User: How does this nanobody sit on its target, a bacterial BON domain-containing protein?

Target: MAGPIDLEVNRQVRKILIRHWIDLGRVLFRSVQGSVTVRGTLERIAGVSEPLTPTIVATIFFELKRAPDVRRLTVDLTNWKEEAGNWKRVEASDITPAAPPSTGVGGTYRIADSTP

Starting design: QVQLQESGGGLVEAGGSLRLSCLGSGLVTVFDNVGWFRQAPGKEREFVASILLEDDDTNYADSVKGRFTISRDNAKNTVYLQMSSLKPEDTAVYYCAGANWSGRAVWGQGTQVTVSS

Here is the predicted structure of the unmutated complex.
């Protein structure tokens, strides 16, 4: 269970992502002592035709870095990477094919969506 | 599934005002984020404004800040876009969209706004 500060951080991260129409079913985020990790796939909700651009992605992570009590942000996305301060989409041809993650041991969970 | 219906579009002279409405049964209870997008002929659909229904946090595209205001009326299940100081470049079909955290977006059919110079 995250501590009280991490509950509010997770709420702020969720709000920022929703504000930008991000599909929360494809991204996993978690705060531990203000250290935020964001993993998975950063995409718009299905049916939102305005594309994610490098500028919008930069804006999202700029807002996350500035959110109250965020001390560190680590980003490990399958479809975006930051190079020399610029965001670049990782094309399908650039993605190394991998065996699907084994879901028989636990699968992927979205920890930050539920903060009792 | 909630169906969204836009209204309030029309022809208006530059400098004028319009208020768009987005109505949906259950709109304020089903969605986390409701907003407006627009699409001009030959261009991609672009974000205009949105409101988070949890706390009324609003977001606006730079091109409309200070001129457009998004709001809601929970009793009427309606989200509004008040457009003021309209310019010819605001001419577009305006679409209402709603989504929740589960990644499902719902769109209306659109309403035409035409701003004459």
């Amino acid at each position: 269970m995250a501590g009280p500060i991490d509950l509010e951080v997770n709420r702020q991260v969720r709000k920022i992502l929703i504000r930008h129409w991000i599909d929360l079913g494809r991204v996993l985020f978690r705060s531990v002592q203000g250290s935020v990790t964001v993993r998975g796939t950063l995409e718009r909700i299905a049916g939102v035709s305005e594309p994610l651009t490098p500028t919008i992605v930069a804006t999202i992570f700029f807002e996350l870095k500035r959110a109250p009590d965020v001390r560190r942000l680590t980003v490990d996305l399958t479809n975006w990477k930051e190079e020399a301060g610029n965001w670049k989409r990782v094309e399908a041809s650039d993605i190394t094919p991998a065996a699907p993650p084994s879901t028989g041991v636990g699968g992927t969970y979205r920890i930050a969506d539920s903060t009792p | 599934q909630v169906q969204l219906q836009e209204s309030g579009g029309g022809l208006v002279e530059a400098g004028g005002s319009l208020r768009l409405s987005c109505l949906g049964s259950g709109l304020v209870t089903v969605f986390d984020n409701v907003g407006w997008f627009r699409q001009a002929p030959g261009k991609e659909r672009e974000f205009v404004a949105s409101i988070l229904l949890e706390d009324d946090d609003t977001n606006y595209a730079d091109s409309v800040k200070g001129r457009f205001t998004i709001s809601r009326d929970n009793a009427k299940n309606t989200v509004y876009l008040q457009m003021s100081s309209l310019k010819p470049e605001d001419t577009a079909v305006y679409y209402c969209a709603g989504a929740n955290w589960s990644g499902r977006a719902v769109w209306g059919q659109g309403t035409q706004v035409t701003v004459s110079s």

Expert: The structures and binding effects here all come from computation rather than measurement. Numbering runs sequentially along each chain, not by an antibody scheme.

The binder's N33, F37, S50, A97 and A99 surround the target's loop residue W21. CDR2 faces a target helix, where the binder's D55 and D57 form salt bridges with K15 and R19. Framework residues meet the target loop from G47 to E50. Each design is compared with the baseline, the best one so far.

User: In CDR1, D32 grazes the target's I18 and G35 grazes its W21. Is D32Q+G35P predicted to bind more strongly or more weakly?

Expert: More weakly, so the start remains the baseline. No reliable pose emerges. Proline may distort the strand beside the target's W21, though the lost charge at binder position 32 could also matter.

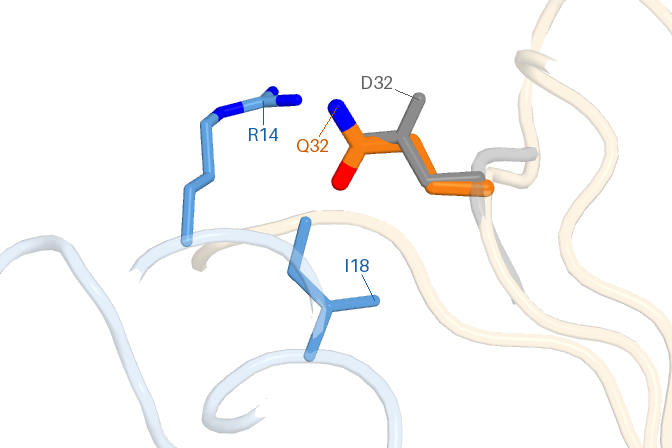
D32Q near the target's R14 and I18, with the old side chain gray, the new one orange and target residues blue. Dashes in these pictures mark polar contacts in a single prediction; the description keeps to bonds found in a majority of the models.

User: G35A+D57N changes that glycine and the CDR2 aspartate paired with the target's R19. Does predicted affinity stay intact?

Expert: No, it drops sharply, and the pose is uncertain. Asparagine cannot form a salt bridge, and even a methyl group may crowd the target's W21. Either could be responsible.

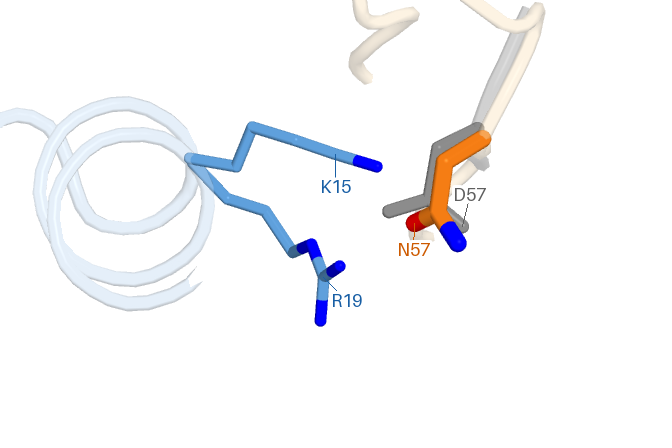
D57N beside the target's K15 and R19.

User: G35W+N59Y replaces the same glycine and CDR2's N59, which rests against the target's R19. Is that a predicted gain or loss?

Expert: Seemingly a large loss, with no dependable pose. Two bulky rings plausibly exceed the room available.

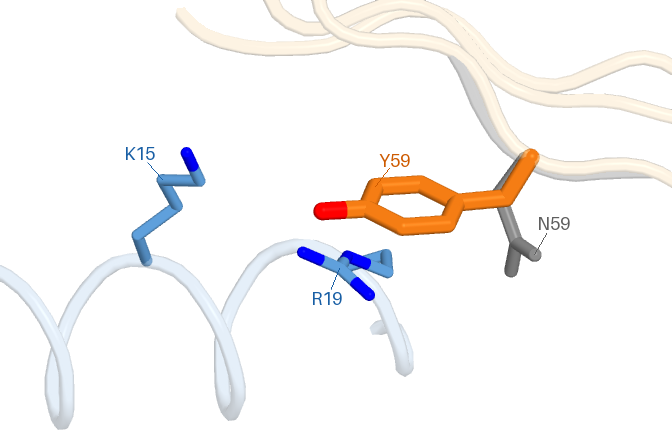
N59Y laid onto the baseline pose, with the target's K15 and R19.

User: Take N59E+A99W+W101Y. Besides N59's contact, CDR3's A99 touches the target's W21 and I45, and W101 touches its R14 and L24. Stronger or weaker in the prediction?

Expert: Weaker, so it is set aside. W99 reaches the target's I18, W21, I22, L24 and I45, but E59 has no steady partner and Y101 only brushes the target's R14. The binder's W107 also loses its hydrogen bond to the target's G47 backbone. These losses may outweigh the extra packing.

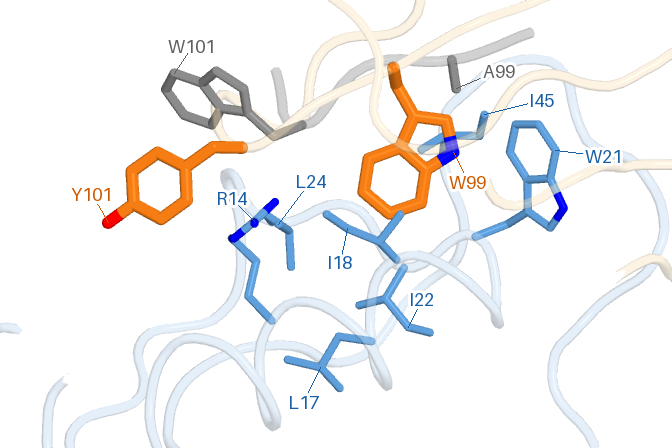
A99W+W101Y among the target's R14, I18, W21, I22, L24 and I45.

User: CDR1's V34 skims the target's W21, and CDR3's S102 skims its D23. Does V34Y+S102N preserve predicted affinity?

Expert: Yes, it is about equal, and the baseline stays. Both new side chains remain peripheral, which probably explains the tolerance. A backbone hydrogen bond appears between the binder's A105 and the target's A46, without evident benefit.

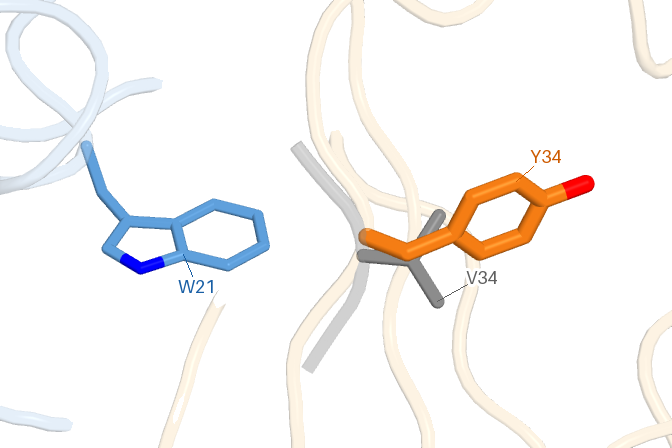
V34Y near the target's W21.

User: CDR2's S50 lies against the target's W21, while CDR3's R104 just reaches its I45. Would you expect a gain or a loss from S50L+R104K?

Expert: Seemingly a loss, without a trustworthy pose. The lysine keeps the charge at a marginal contact, so I suspect leucine is too bulky or greasy for the serine's spot.

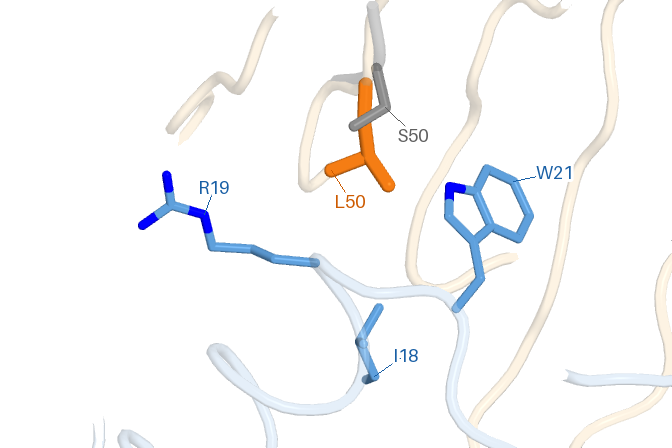
S50L beside the target's I18, R19 and W21.

User: V34G+S50N+S102N revisits the two positions by the target's W21 and the one by its D23. Is modelled binding stronger or weaker?

Expert: Neither, so nothing carries forward. N50 keeps the contact with the target's W21 and hydrogen-bonds to its R19 backbone, while G34 and N102 stay marginal. CDR3 gains backbone bonds too, yet the added contacts bring no advantage. A small polar residue seems acceptable at binder position 50.

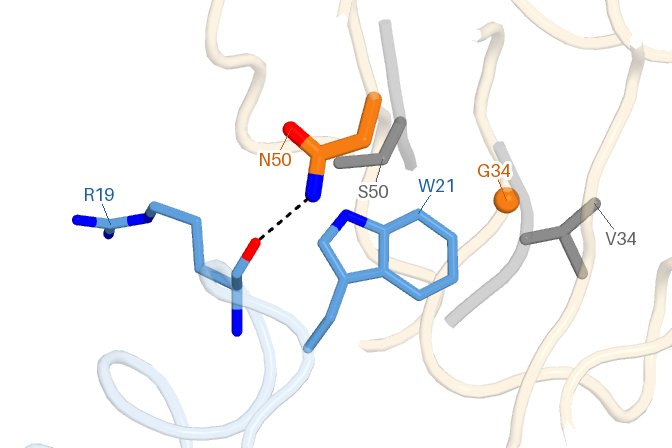
S50N+V34G near the target's R19 and W21.

User: CDR1's N33 touches the target's W21 and hydrogen-bonds to its I18 backbone, and D55 pairs with its K15. Does predicted affinity survive N33R+D55T?

Expert: No, it falls steeply, and no pose is convincing. The pair removes an acid and adds a long cation facing a positively charged helix, a likely mismatch.

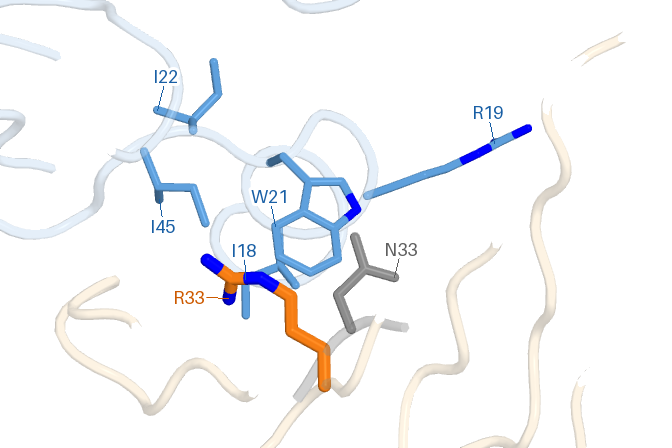
N33R among the target's I18, R19, W21, I22 and I45.

User: N33I+L52F changes that asparagine and CDR2's L52, which lies across the target's K15, I18 and R19. A computed gain or loss?

Expert: Seemingly a gain, and it becomes the baseline. I33 gives up the hydrogen bond but nestles against the target's I18 and W21, while F52 keeps the leucine's partners. Several framework hydrogen bonds also rearrange. Better nonpolar coverage is a plausible reason, though the credit cannot be divided.

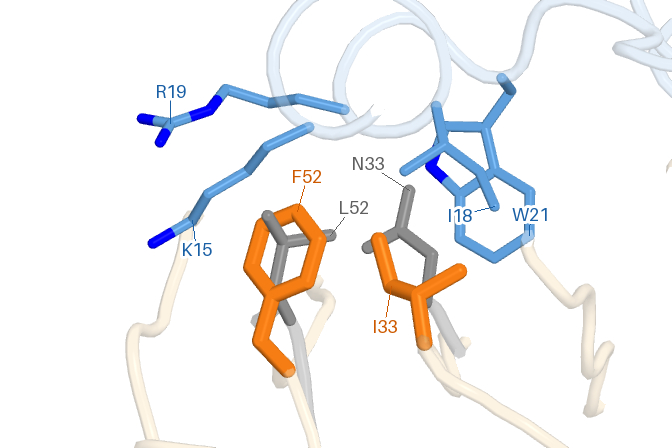
L52F+N33I against the target's K15, I18, R19 and W21.

User: In CDR3, N100 now brushes the target's I18 and L24, and S102 its G25. Is N100R+S102Y predicted to be stronger or weaker?

Expert: Stronger, and both substitutions are kept. R100 only grazes the target's I45 and Y102 its D23, so their contacts do not explain the result. The pose shifts, bringing the binder's I33 against the target's R19 and its F37 against the target's E50, while other contacts lapse.

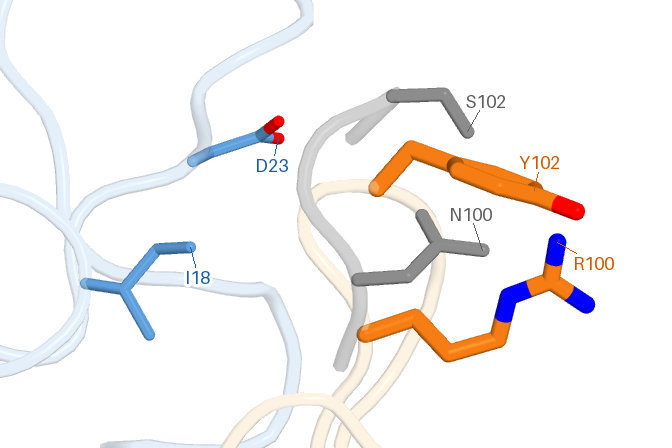
N100R+S102Y near the target's I18 and D23.

User: The binder's I33 now touches the target's I18, R19 and W21, and R104 rests on its A46. Does I33L+R104P leave predicted affinity intact?

Expert: Yes, it is about level, so the baseline holds. L33 keeps the same partners, and P104 lightly touches the target's I45 and A46. Either aliphatic residue appears to suit binder position 33, and the arginine looks dispensable.

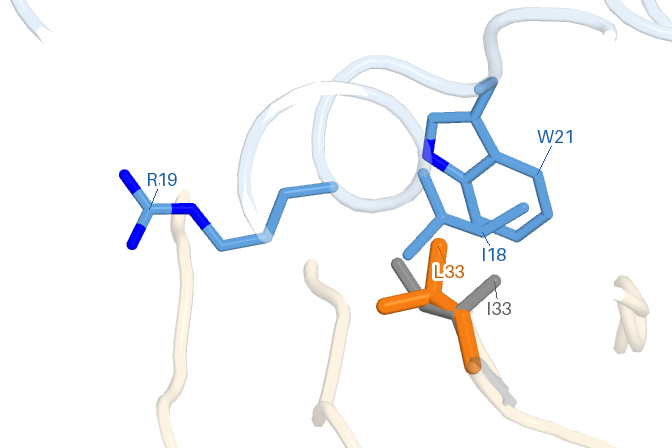
I33L by the target's I18, R19 and W21, with the old binder laid onto the new pose.

User: CDR2's E54 forms a salt bridge with the target's R11, while D57 pairs with its R19 and touches its K15. Is E54W+D57W a predicted gain or loss?

Expert: Seemingly a heavy loss, with no reliable pose. Tryptophans can stack on cationic side chains, but here they probably cannot replace two salt bridges.

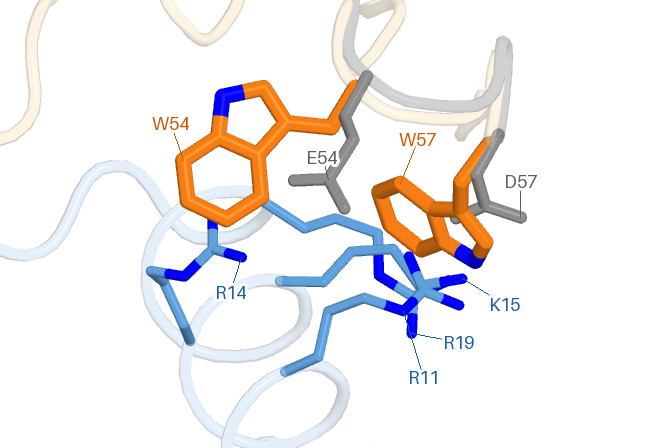
E54W+D57W laid onto the baseline pose, with the target's R11, R14, K15 and R19.

User: CDR2's D56 has no lasting target contact, and A99 still touches the target's W21 and I45. Is D56G+A99Y expected to be stronger or weaker?

Expert: Stronger, making it the new baseline. Y99 fits among the target's I18, W21, I22 and I45 and hydrogen-bonds to the backbone of its I22 and L24, bonds that tryptophan did not make. That combination is the likely reason, although G56, still out of contact, could help by changing the loop's shape.

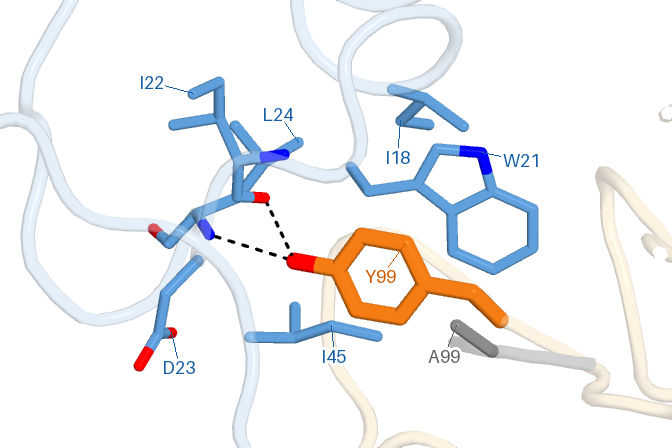
A99Y among the target's I18, W21, I22, L24 and I45.

User: CDR1's V28 and CDR3's G103 have no steady partners, while W101 leans on the target's R14. Does predicted affinity hold with V28I+W101A+G103R?

Expert: It actually increases, and all three are kept. A101 touches the target's L24, while I28 and R103 stay out of contact. The binder's D32 gains a salt bridge with the target's R14, perhaps because removing the tryptophan frees that arginine, though no substitution is tested alone.

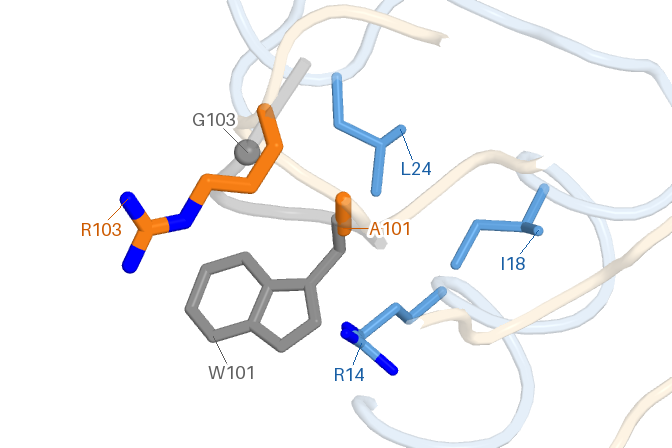
W101A+G103R near the target's R14, I18 and L24.

User: The binder's F52 covers the target's K15, I18 and R19, and D57 pairs with both K15 and R19. Is F52D+D57E a modelled gain or loss?

Expert: Seemingly a loss, so the baseline stands. Both new acids pair with the target's R19, but neither keeps hold of its K15, and D52 leaves its I18. The binder's E54 picks up the target's K15, yet extra charge apparently cannot replace the ring's packing.

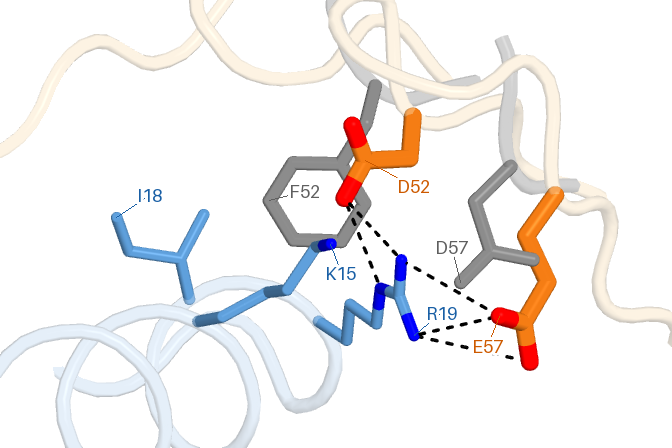
F52D+D57E beside the target's K15, I18 and R19.

User: The binder's G35 skims the target's W21, D55 pairs with its K15, and Y99 packs around its I22 with backbone hydrogen bonds. Is G35S+D55S+Y99F predicted to be stronger or weaker?

Expert: Much weaker, and the pose is unresolved. It removes a salt bridge and the tyrosine hydroxyl while adding a side chain beside the target's W21. Any of these could contribute.

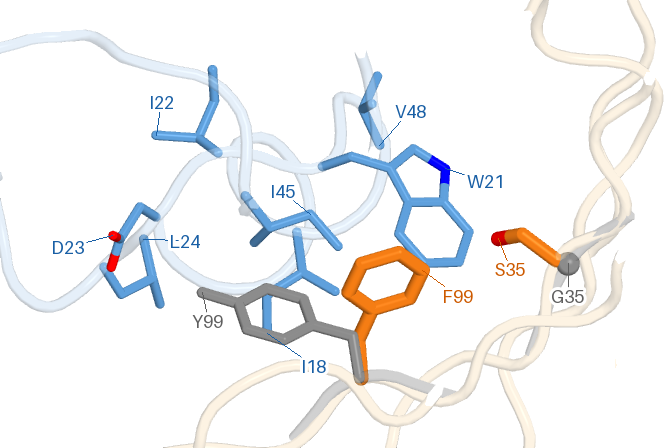
Y99F+G35S laid onto the baseline pose, with the target's I18, W21, I22, L24 and I45.

User: The binder's I33 touches the target's I18 and W21, and A101 its L24. Does I33L+A101I maintain predicted affinity?

Expert: Yes, it is about the same, and neither is adopted. L33 keeps both partners, and I101 adds the target's I18, while framework contacts are traded. Binder position 101 seems to accept more aliphatic bulk without rewarding it.

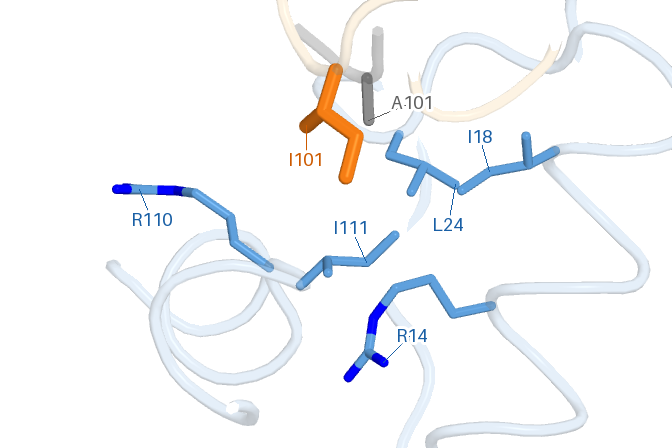
A101I near the target's R14, I18 and L24, with the old binder laid onto the new pose.

User: Which design is best overall, and what does this target want?

Expert: The best carries V28I+N33I+L52F+D56G+A99Y+N100R+W101A+S102Y+G103R. It is predicted to bind far better than the start, with a confidently modelled interface.

Final design: QVQLQESGGGLVEAGGSLRLSCLGSGLITVFDIVGWFRQAPGKEREFVASIFLEDGDTNYADSVKGRFTISRDNAKNTVYLQMSSLKPEDTAVYYCAGYRAYRRAVWGQGTQVTVSS

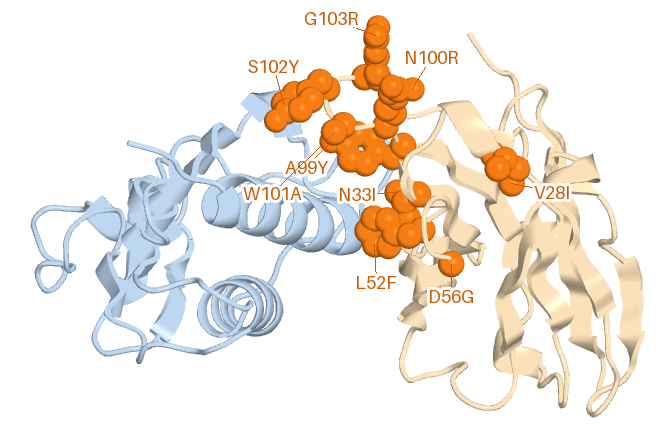
The final complex, with the target pale blue, the binder pale orange and side chains that differ from the start as orange spheres.

The predictions favor nonpolar packing around the target's I18 and W21: isoleucine or leucine at binder position 33, phenylalanine at 52, and tyrosine at 99, which also bonds to the target's backbone. They favor aspartates at binder positions 32, 55 and 57, facing the target's R14, K15 and R19, and a small or aliphatic residue at 101. The framework's F37, E44, R45, F47 and W107 hold the target loop from A46 to E50.

They argue against removing the binder's acids at 55 and 57, or placing arginine at 33, leucine at 50 or aspartate at 52. Every design that replaces the binder's G35 also fares worse. Since substitutions always come in groups, these preferences remain inferences.